# Editing a minibinder against ribosomal protein eL30

The target was eL30, a protein of the large ribosomal subunit, from the archaeal class Thermoprotei. The binder was a helical minibinder of 86 residues.

Target sequence: MSAVSTVEDLIREIVRSGKVVIGFRRSVKNAKIGKVKALIVAQKIPGEMLSEILYIAKIGDLPVIMFRGGSIDLGTLIGKPFPVSTIGVLDTGNVSIDKIREFASSQKG

Starting binder sequence: DELIEEFADEIEYYAAALPPEPSPGIGEYLARQAGAIGRFVRRFMTKRQIRRFFRRLLRRVRARGNPNARRFLRLLRRLYREVMAE

Structure prediction before any mutation:
């Protein structure tokens, strides 16, 4: 696998080398107290959840990485045996925040 | 134990917040979520833990009171009966 060139590789490296919290509730809680540096969100999550994530990201100036798969696929990607809607990044590990923002800004839909 | 807490927190919140607007496929989406719940509880939880988890989950889904929540409630009740019967 090349250097971090896909969203999937980015997410795997953050989880492997950094620190994250798993799930919507924990991600939102930590984002509200300023501990989150980035948010990762699955596709097709409930609109209520997405709206809250985007609002929190906006007020906290947090990059949001949109994973192209659903919540079951995101769980599988990060080695969790259950659906995961949201991941809160506490420590980016070997991935720079600038790289994360680059991926986030290149996602228009 | 942390794995179970992560699971419970995430699933409880999914039950309180329904899928995005597209109506076509919501049944399949809910069925896939119920399937994933079933696989996790069978693999990682004792029957006592399953009973407590489902009691909380069903109560939260019922409280939403909308048609998608009622549909999910029916799936979850069926799942609970199947899991507890094994």
């Amino acid at each position: 696998m090349s250097a971090v060139s896909t969203v999937e590789d980015l997410i795997r490296e953050i989880v492997r080398s950094g620190k994250v919290v798993i799930g919507f509730r924990r991600s939102v809680k930590n984002a509200k107290i300023g501990k989150v540096k980035a948010l990762i969100v699955a596709q097709k999550i409930p609109g209520e959840m997405l709206s809250e994530i985007l609002y929190i990201a906006k007020i906290g100036d947090l990059p949001v990485i949109m994973f192209r798969g659903g919540s079951i696929d995101l769980g599988t990607l990060i080695g969790k045996p259950f659906p995961v809607s949201t991941i809160g990044v506490l420590d980016t590990g070997n991935v720079s925040i600038d790289k994360i923002r680059e991926f986030a800004s290149s996602q228009k839909g | 134990d942390e794995l179970i807490e992560e699971f419970a927190d995430e699933i409880e919140y999914y039950a309180a917040a329904l899928p995005p607007e597209p109506s076509p496929g919501i049944g399949e989406y809910l069925a896939r979520q119920a399937g994933a719940i079933g696989r996790f509880v069978r693999r990682f939880m004792t029957k006592r833990q399953i009973r407590r988890f489902f009691r909380r989950l069903l109560r939260r889904v019922r409280a939403r009171g909308n048609p998608n929540a009622r549909r999910f409630l029916r799936l979850l009740r069926r799942l609970y009966r199947e899991v507890m019967a094994e």

The site centred on a target loop running from K80 to S85, with nonpolar surface at P81, F82 and P83. Nearby lay the target's I22, G23 and F24, the basic pair R25 and R26, a patch around P46, E48 and M49, and S71 and I72. The binder's first helix lay across this site, while its second covered P81 to P83 and reached S71 and I72.

All structures and binding outcomes here were computed, and none was measured in an assay. The starting design served as the first lead.

## Round 1: Y to A at position 13

Y to A at position 13 weakened predicted binding. In the first helix, the binder's Y13 had rested against the target's F24, R25 and M49, whereas alanine reached only F24. The binder's I11 and Q33 also lost contact with target P83, and Q33 lost its hydrogen bond to S71. Less buried surface may explain the decline in this background. The edit was dropped.

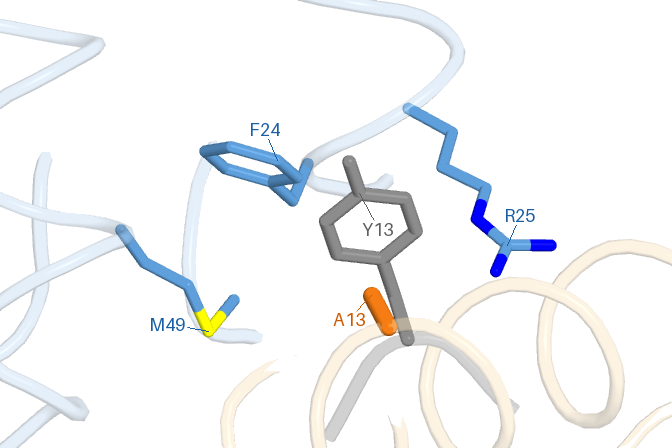
Y to A at position 13 near target F24, R25 and M49, with the old side chain in gray, the new one in orange and target residues in blue. Throughout, dashed lines are the polar contacts of just the one model drawn; the description keeps to bonds found in a majority of the models.

## Round 2: E to R at position 5, F to L at position 40

With both edits, predicted affinity fell far below that of the current lead, and the binder could not be placed reliably. Its E5 had formed a salt bridge with target R26, and F40, in the second helix, had covered P81 and F82. Arginine reversed a charge and leucine removed an aromatic face, but this round could not separate the effects. The pair was discarded.

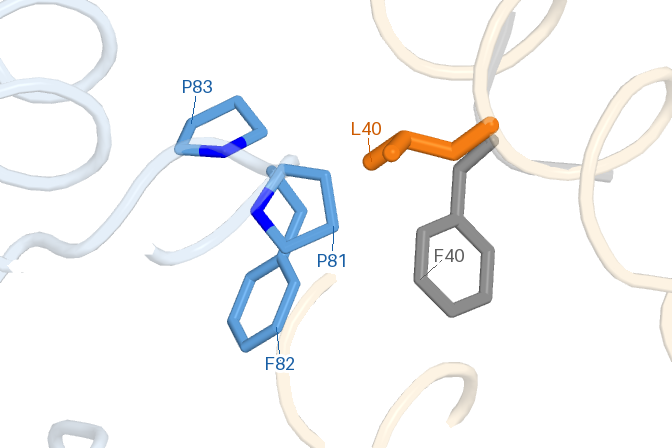
F to L at position 40, laid onto the earlier pose beside target P81, F82 and P83.

## Round 3: E to Q at position 10, E to K at position 12, P to A at position 19

Introducing these edits sharply decreased predicted affinity, leaving no dependable pose. The binder's E10 had sat against target G23 and V84, hydrogen bonding to the backbone of F24 and S85 and to the S85 side chain. Binder E12 had no steady contact, and P19 only grazed target P46. Losing the carboxylate at position 10 was the likeliest cause, though it was not isolated. None was kept.

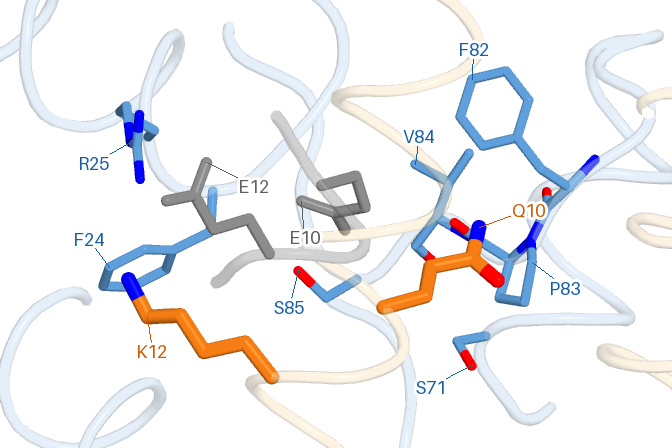
E to Q at position 10 and E to K at position 12, overlaid on the earlier pose near target F24, R25, S71 and F82 to S85.

## Round 4: L to F at position 3, L to I at position 18, P to A at position 20

By the model's account, these edits likely diminished binding greatly, and the binder's placement became uncertain. Only L3 had held steady contacts, with target P81 and F82; the other two sat in a binder loop. Phenylalanine may have crowded the target, or the loop edits may have disturbed the fold. The lead was unchanged.

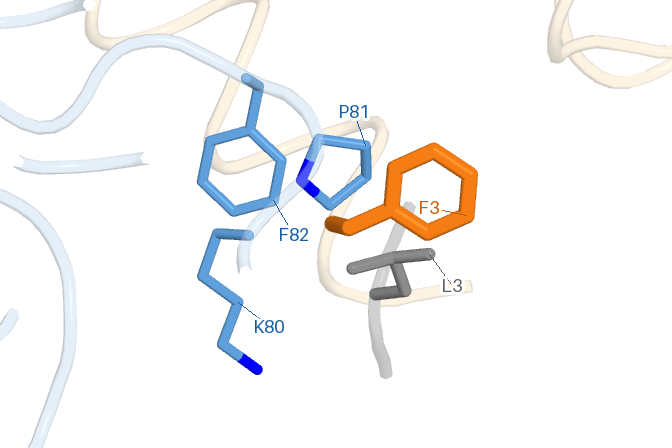
L to F at position 3 beside target K80, P81 and F82.

## Round 5: E to L at position 12, F to S at position 40

Bearing these substitutions, the binder was predicted to bind much less strongly, with no trustworthy pose. Small, polar serine could hardly replace the cover that F40 gave target P81 and F82. Since binder E12 made no steady contact, suspicion fell on position 40, although neither edit was tested alone. Both were rejected.

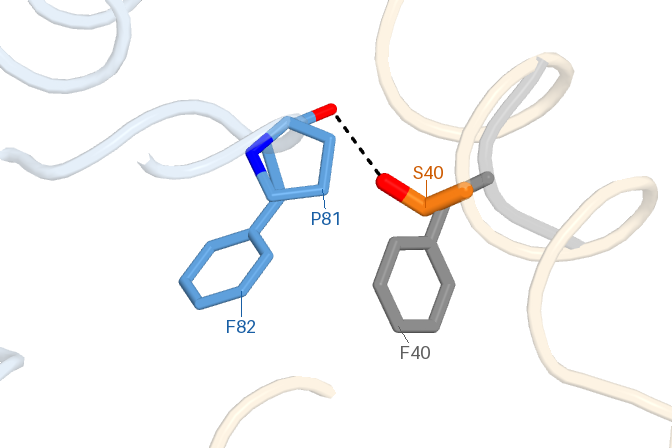
E to L at position 12 is not shown in this close-up of F to S at position 40 beside target P81 and F82.

## Round 6: E to N at position 10

E to N at position 10 greatly weakened predicted binding, and no reliable complex emerged. This single edit showed how much rested on the binder's E10. A carboxylate is a strong acceptor for backbone NH groups and serine hydroxyls, such as the target offered at F24 and S85. Asparagine is shorter and neutral, and glutamine in round 3 also lacked the charge, so charge probably mattered, perhaps along with reach. Glutamate stayed.

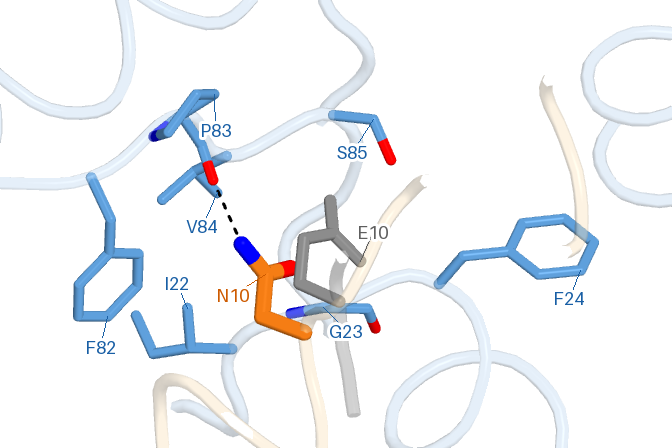
E to N at position 10 among target I22 to F24 and F82 to S85.

## Round 7: A to N at position 16

Predicted affinity after this edit was far below the current lead's, with no settled pose. The binder's A16 had only brushed target E48, so contacts did not explain the loss. Asparagine favors helices less than alanine and may have unsettled the end of the first helix. It was not kept.

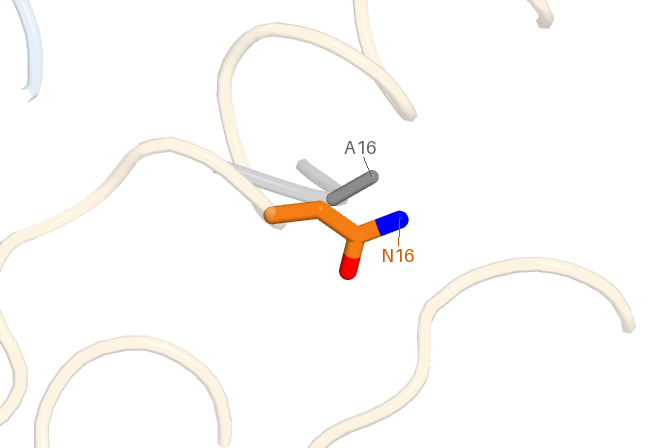
A to N at position 16, laid onto the earlier pose, with no target residue close enough to draw.

## Round 8: E to R at position 5, Y to A at position 13, I to V at position 50

Introducing these edits increased predicted affinity. The contacts did not explain why. Binder R5 replaced a salt bridge with a like charge near target R26, A13 kept F24 and R25 but lost M49, and position 50, in the third helix, had no steady contact before or after. Binder Y29 gained a hydrogen bond to the backbone of target K44, while I11 left P83 and Y14 lost its contacts with S71 and S85.

Alanine at position 13 had scored poorly alone, so its effect either depended on context or was outweighed. The tolerance of R5 here also pointed toward position 40 as the trouble in round 2. All three edits went into the new lead.

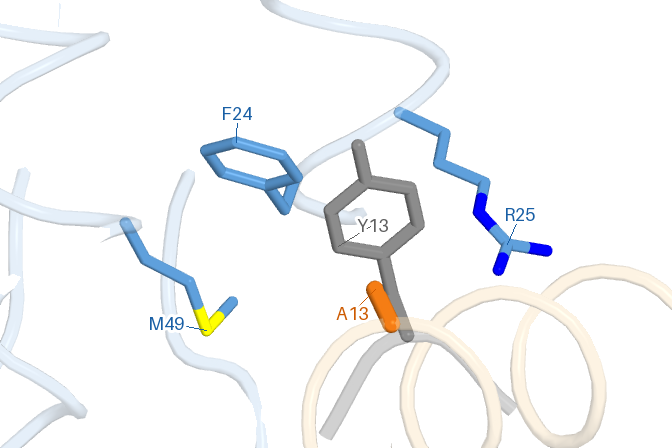
Y to A at position 13 beside target F24, R25 and M49.

## Round 9: A to K at position 13, A to R at position 36

The model suggested much diminished binding for this pair and could not position the binder with confidence. Binder A13 had faced target F24 and R25, and A36 had nestled against I72 and P83. Lysine may have been repelled by R25, and arginine may have been too large for the space at position 36. Both alanines were retained.

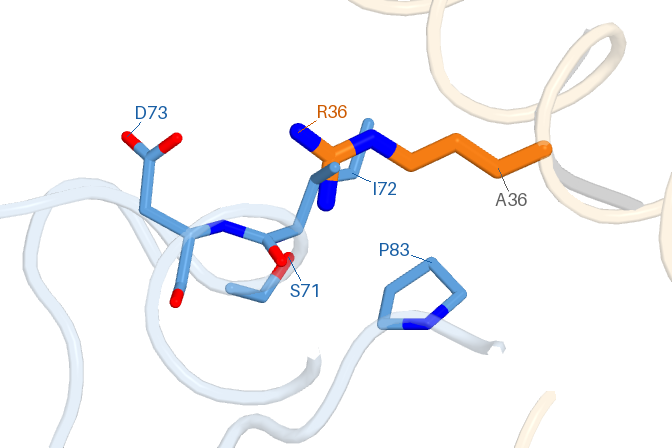
A to R at position 36, overlaid on the earlier pose near target S71, I72, D73 and P83.

## Round 10: A to S at position 8, P to A at position 20, P to R at position 67

With these substitutions, the binder was expected to bind about as strongly as the current lead. None of the three positions touched the target steadily, before or after. Binder R64 gained a salt bridge with target E48, without evident benefit. The edits were not carried forward.

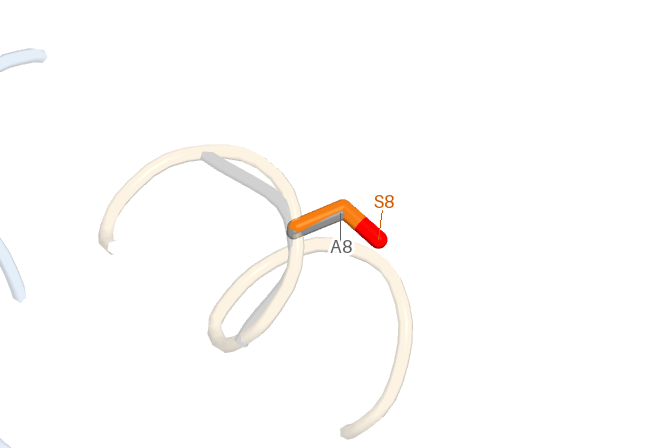
A to S at position 8, with no target residue within drawing range.

## Round 11: P to R at position 67

This edit alone left predicted binding about as it was. Position 67, in the binder's fourth helix, stayed clear of the target. Elsewhere, binder Y14 regained target S71 and S85, but Y29 lost its bond to K44, Q33 left P83, and R56 approached the like-charged R25. These shifts may have offset each other. The lead stood.

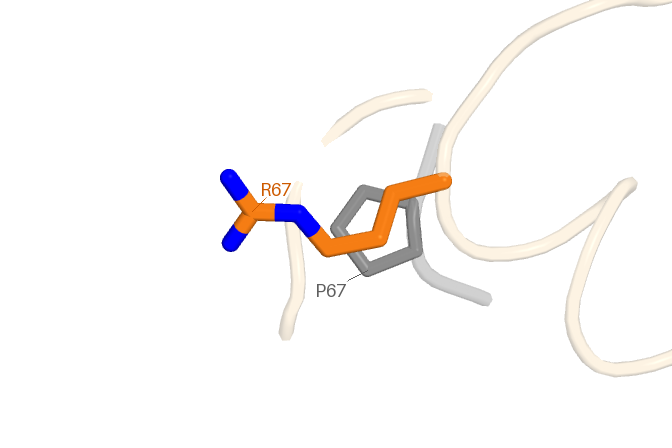
P to R at position 67, with no target residue near enough to show.

## Round 12: E to M at position 6, D to F at position 9

Predicted affinity dropped steeply against the current lead, and the pose became unreliable. Binder E6 had lain against target I22 and F82 while forming salt bridges with R26 and K80, and D9 had also paired with R26. Putting nonpolar side chains opposite this basic patch probably removed needed charge complementarity. Neither edit was adopted.

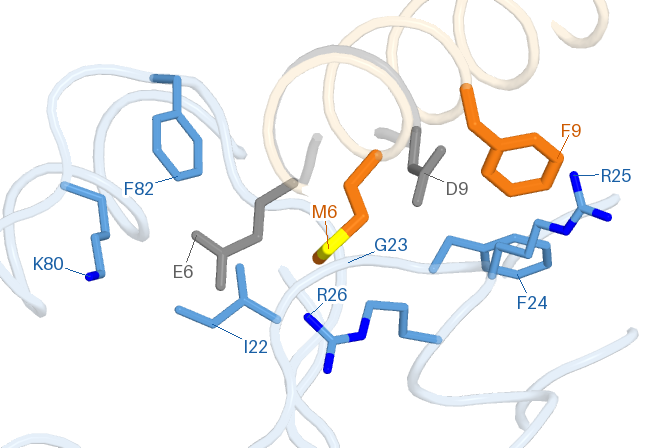
E to M at position 6 and D to F at position 9 near target I22 to R26, K80 and F82.

## Round 13: P to A at position 20, P to D at position 22

Introducing this pair raised predicted affinity. Both positions lay in the loop after the binder's first helix, without steady target contact in either form. Binder Y14 recovered its hydrogen bond to target S71 and R64 paired with E48, while Y29 lost its bond to K44. Removing two rigid prolines may have let the helices settle differently, though neither edit was isolated. This variant became the current lead.

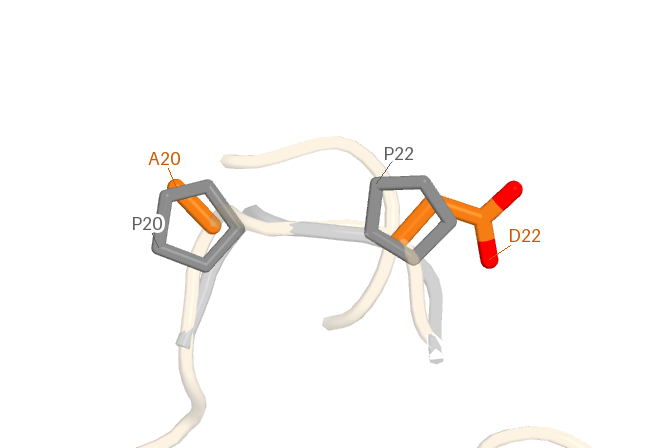
P to A at position 20 and P to D at position 22, with no target residue close enough to draw.

## Round 14: E to Q at position 6

According to the model, this edit likely diminished binding. Binder Q6 still touched target F82 but lost the contact with I22 and the salt bridge with K80, and binder R64 parted from E48. Because glutamine is close to glutamate in size, the result suggested that the charge itself mattered, consistent with round 12. E6 was kept.

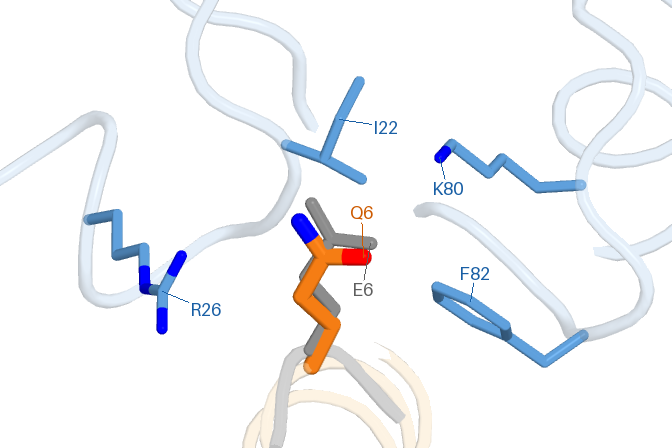
E to Q at position 6 near target I22, R26, K80 and F82.

## Round 15: A to S at position 17, Y to A at position 29, R to D at position 39

Carrying these substitutions, the binder was predicted to bind far less strongly and had no credible placement. Its A17 had fitted against target P46 and M49, while Y29 only skimmed K44 and P46, and R39 skimmed I72. A hydroxyl against the nonpolar patch, or a helix-weakening aspartate at position 39, could have been responsible. The set was discarded.

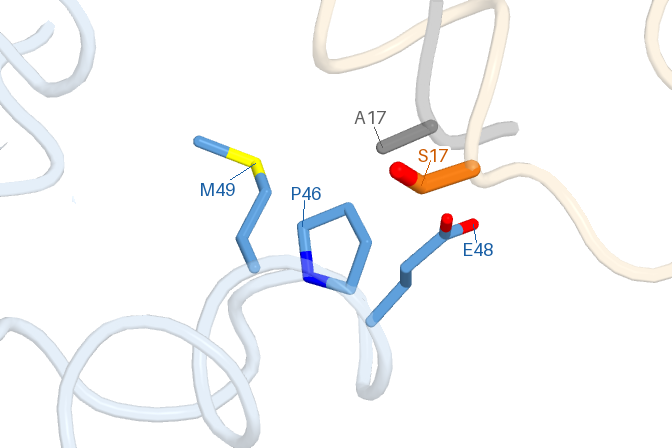
A to S at position 17 beside target P46, E48 and M49.

## Round 16: Y to E at position 29

Y to E at position 29 strengthened predicted binding. The tyrosine, in the binder's second helix, had grazed target K44 and P46, and glutamate made no steady contact. Binder I11 regained P83 and Q33 hydrogen bonded to S71, while D9 lost its salt bridge with R26, E10 its packing against S85, and Y14 its bond to S71. Slight reseating or long-range attraction to K44 may have helped, but the contacts gave no clear answer. The edit was kept.

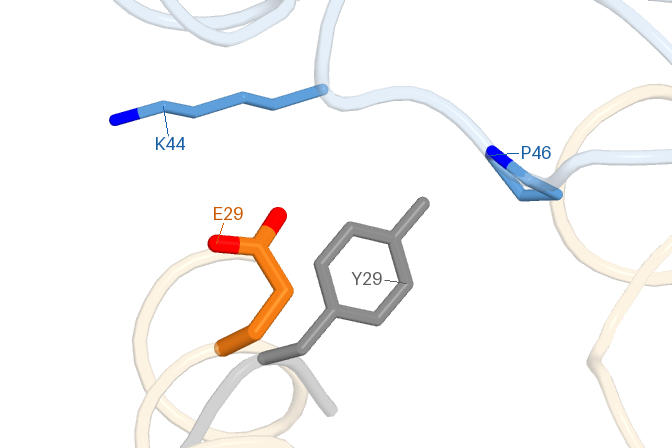
Y to E at position 29 near target K44 and P46.

## The final design

The best design was the round 16 variant, with a confidently modelled interface and far better predicted binding than the start. It carried E to R at position 5, Y to A at 13, P to A at 20, P to D at 22, Y to E at 29 and I to V at 50.

Final binder sequence: DELIREFADEIEAYAAALPAEDSPGIGEELARQAGAIGRFVRRFMTKRQVRRFFRRLLRRVRARGNPNARRFLRLLRRLYREVMAE

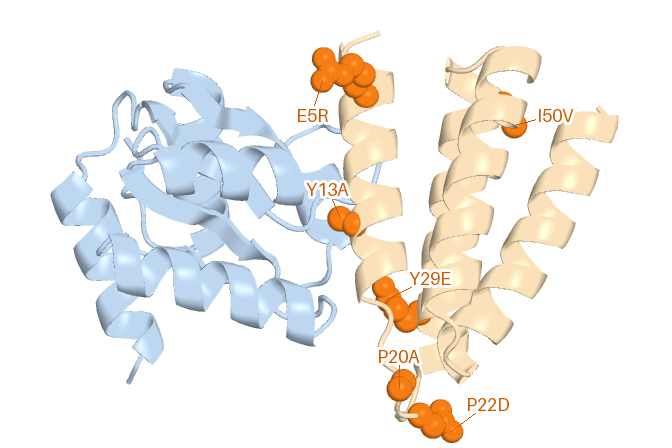
The final complex, with the target in pale blue, the binder in pale orange and side chains that differ from the start as orange spheres.

## What this target wants

The predictions favored glutamate at binder position 10, hydrogen bonded to the target's F24 and S85, and at position 6, paired with K80 and R26. Each suffered when replaced alone by a neutral amide. Binder E2 and D9 added acidic partners for R26 and R25, although position 5 tolerated arginine.

The modelled interface also relied on nonpolar cover for target P81 to P83, supplied by binder L3, F7, I11, F40 and F44. Alanines at positions 17 and 36 fitted against P46 and M49 and against I72 and P83, while Y14 covered P46, Q33 bonded to S71, and R64 paired with E48.

The predictions argued against neutralizing E6 or E10 and against asparagine at position 16. Less certainly, because the edits came in groups, they disfavored shrinking F40, enlarging L3 or A36, and placing lysine at position 13. Predicted gains came mostly with edits at the rim or away from the target, with these central residues left intact.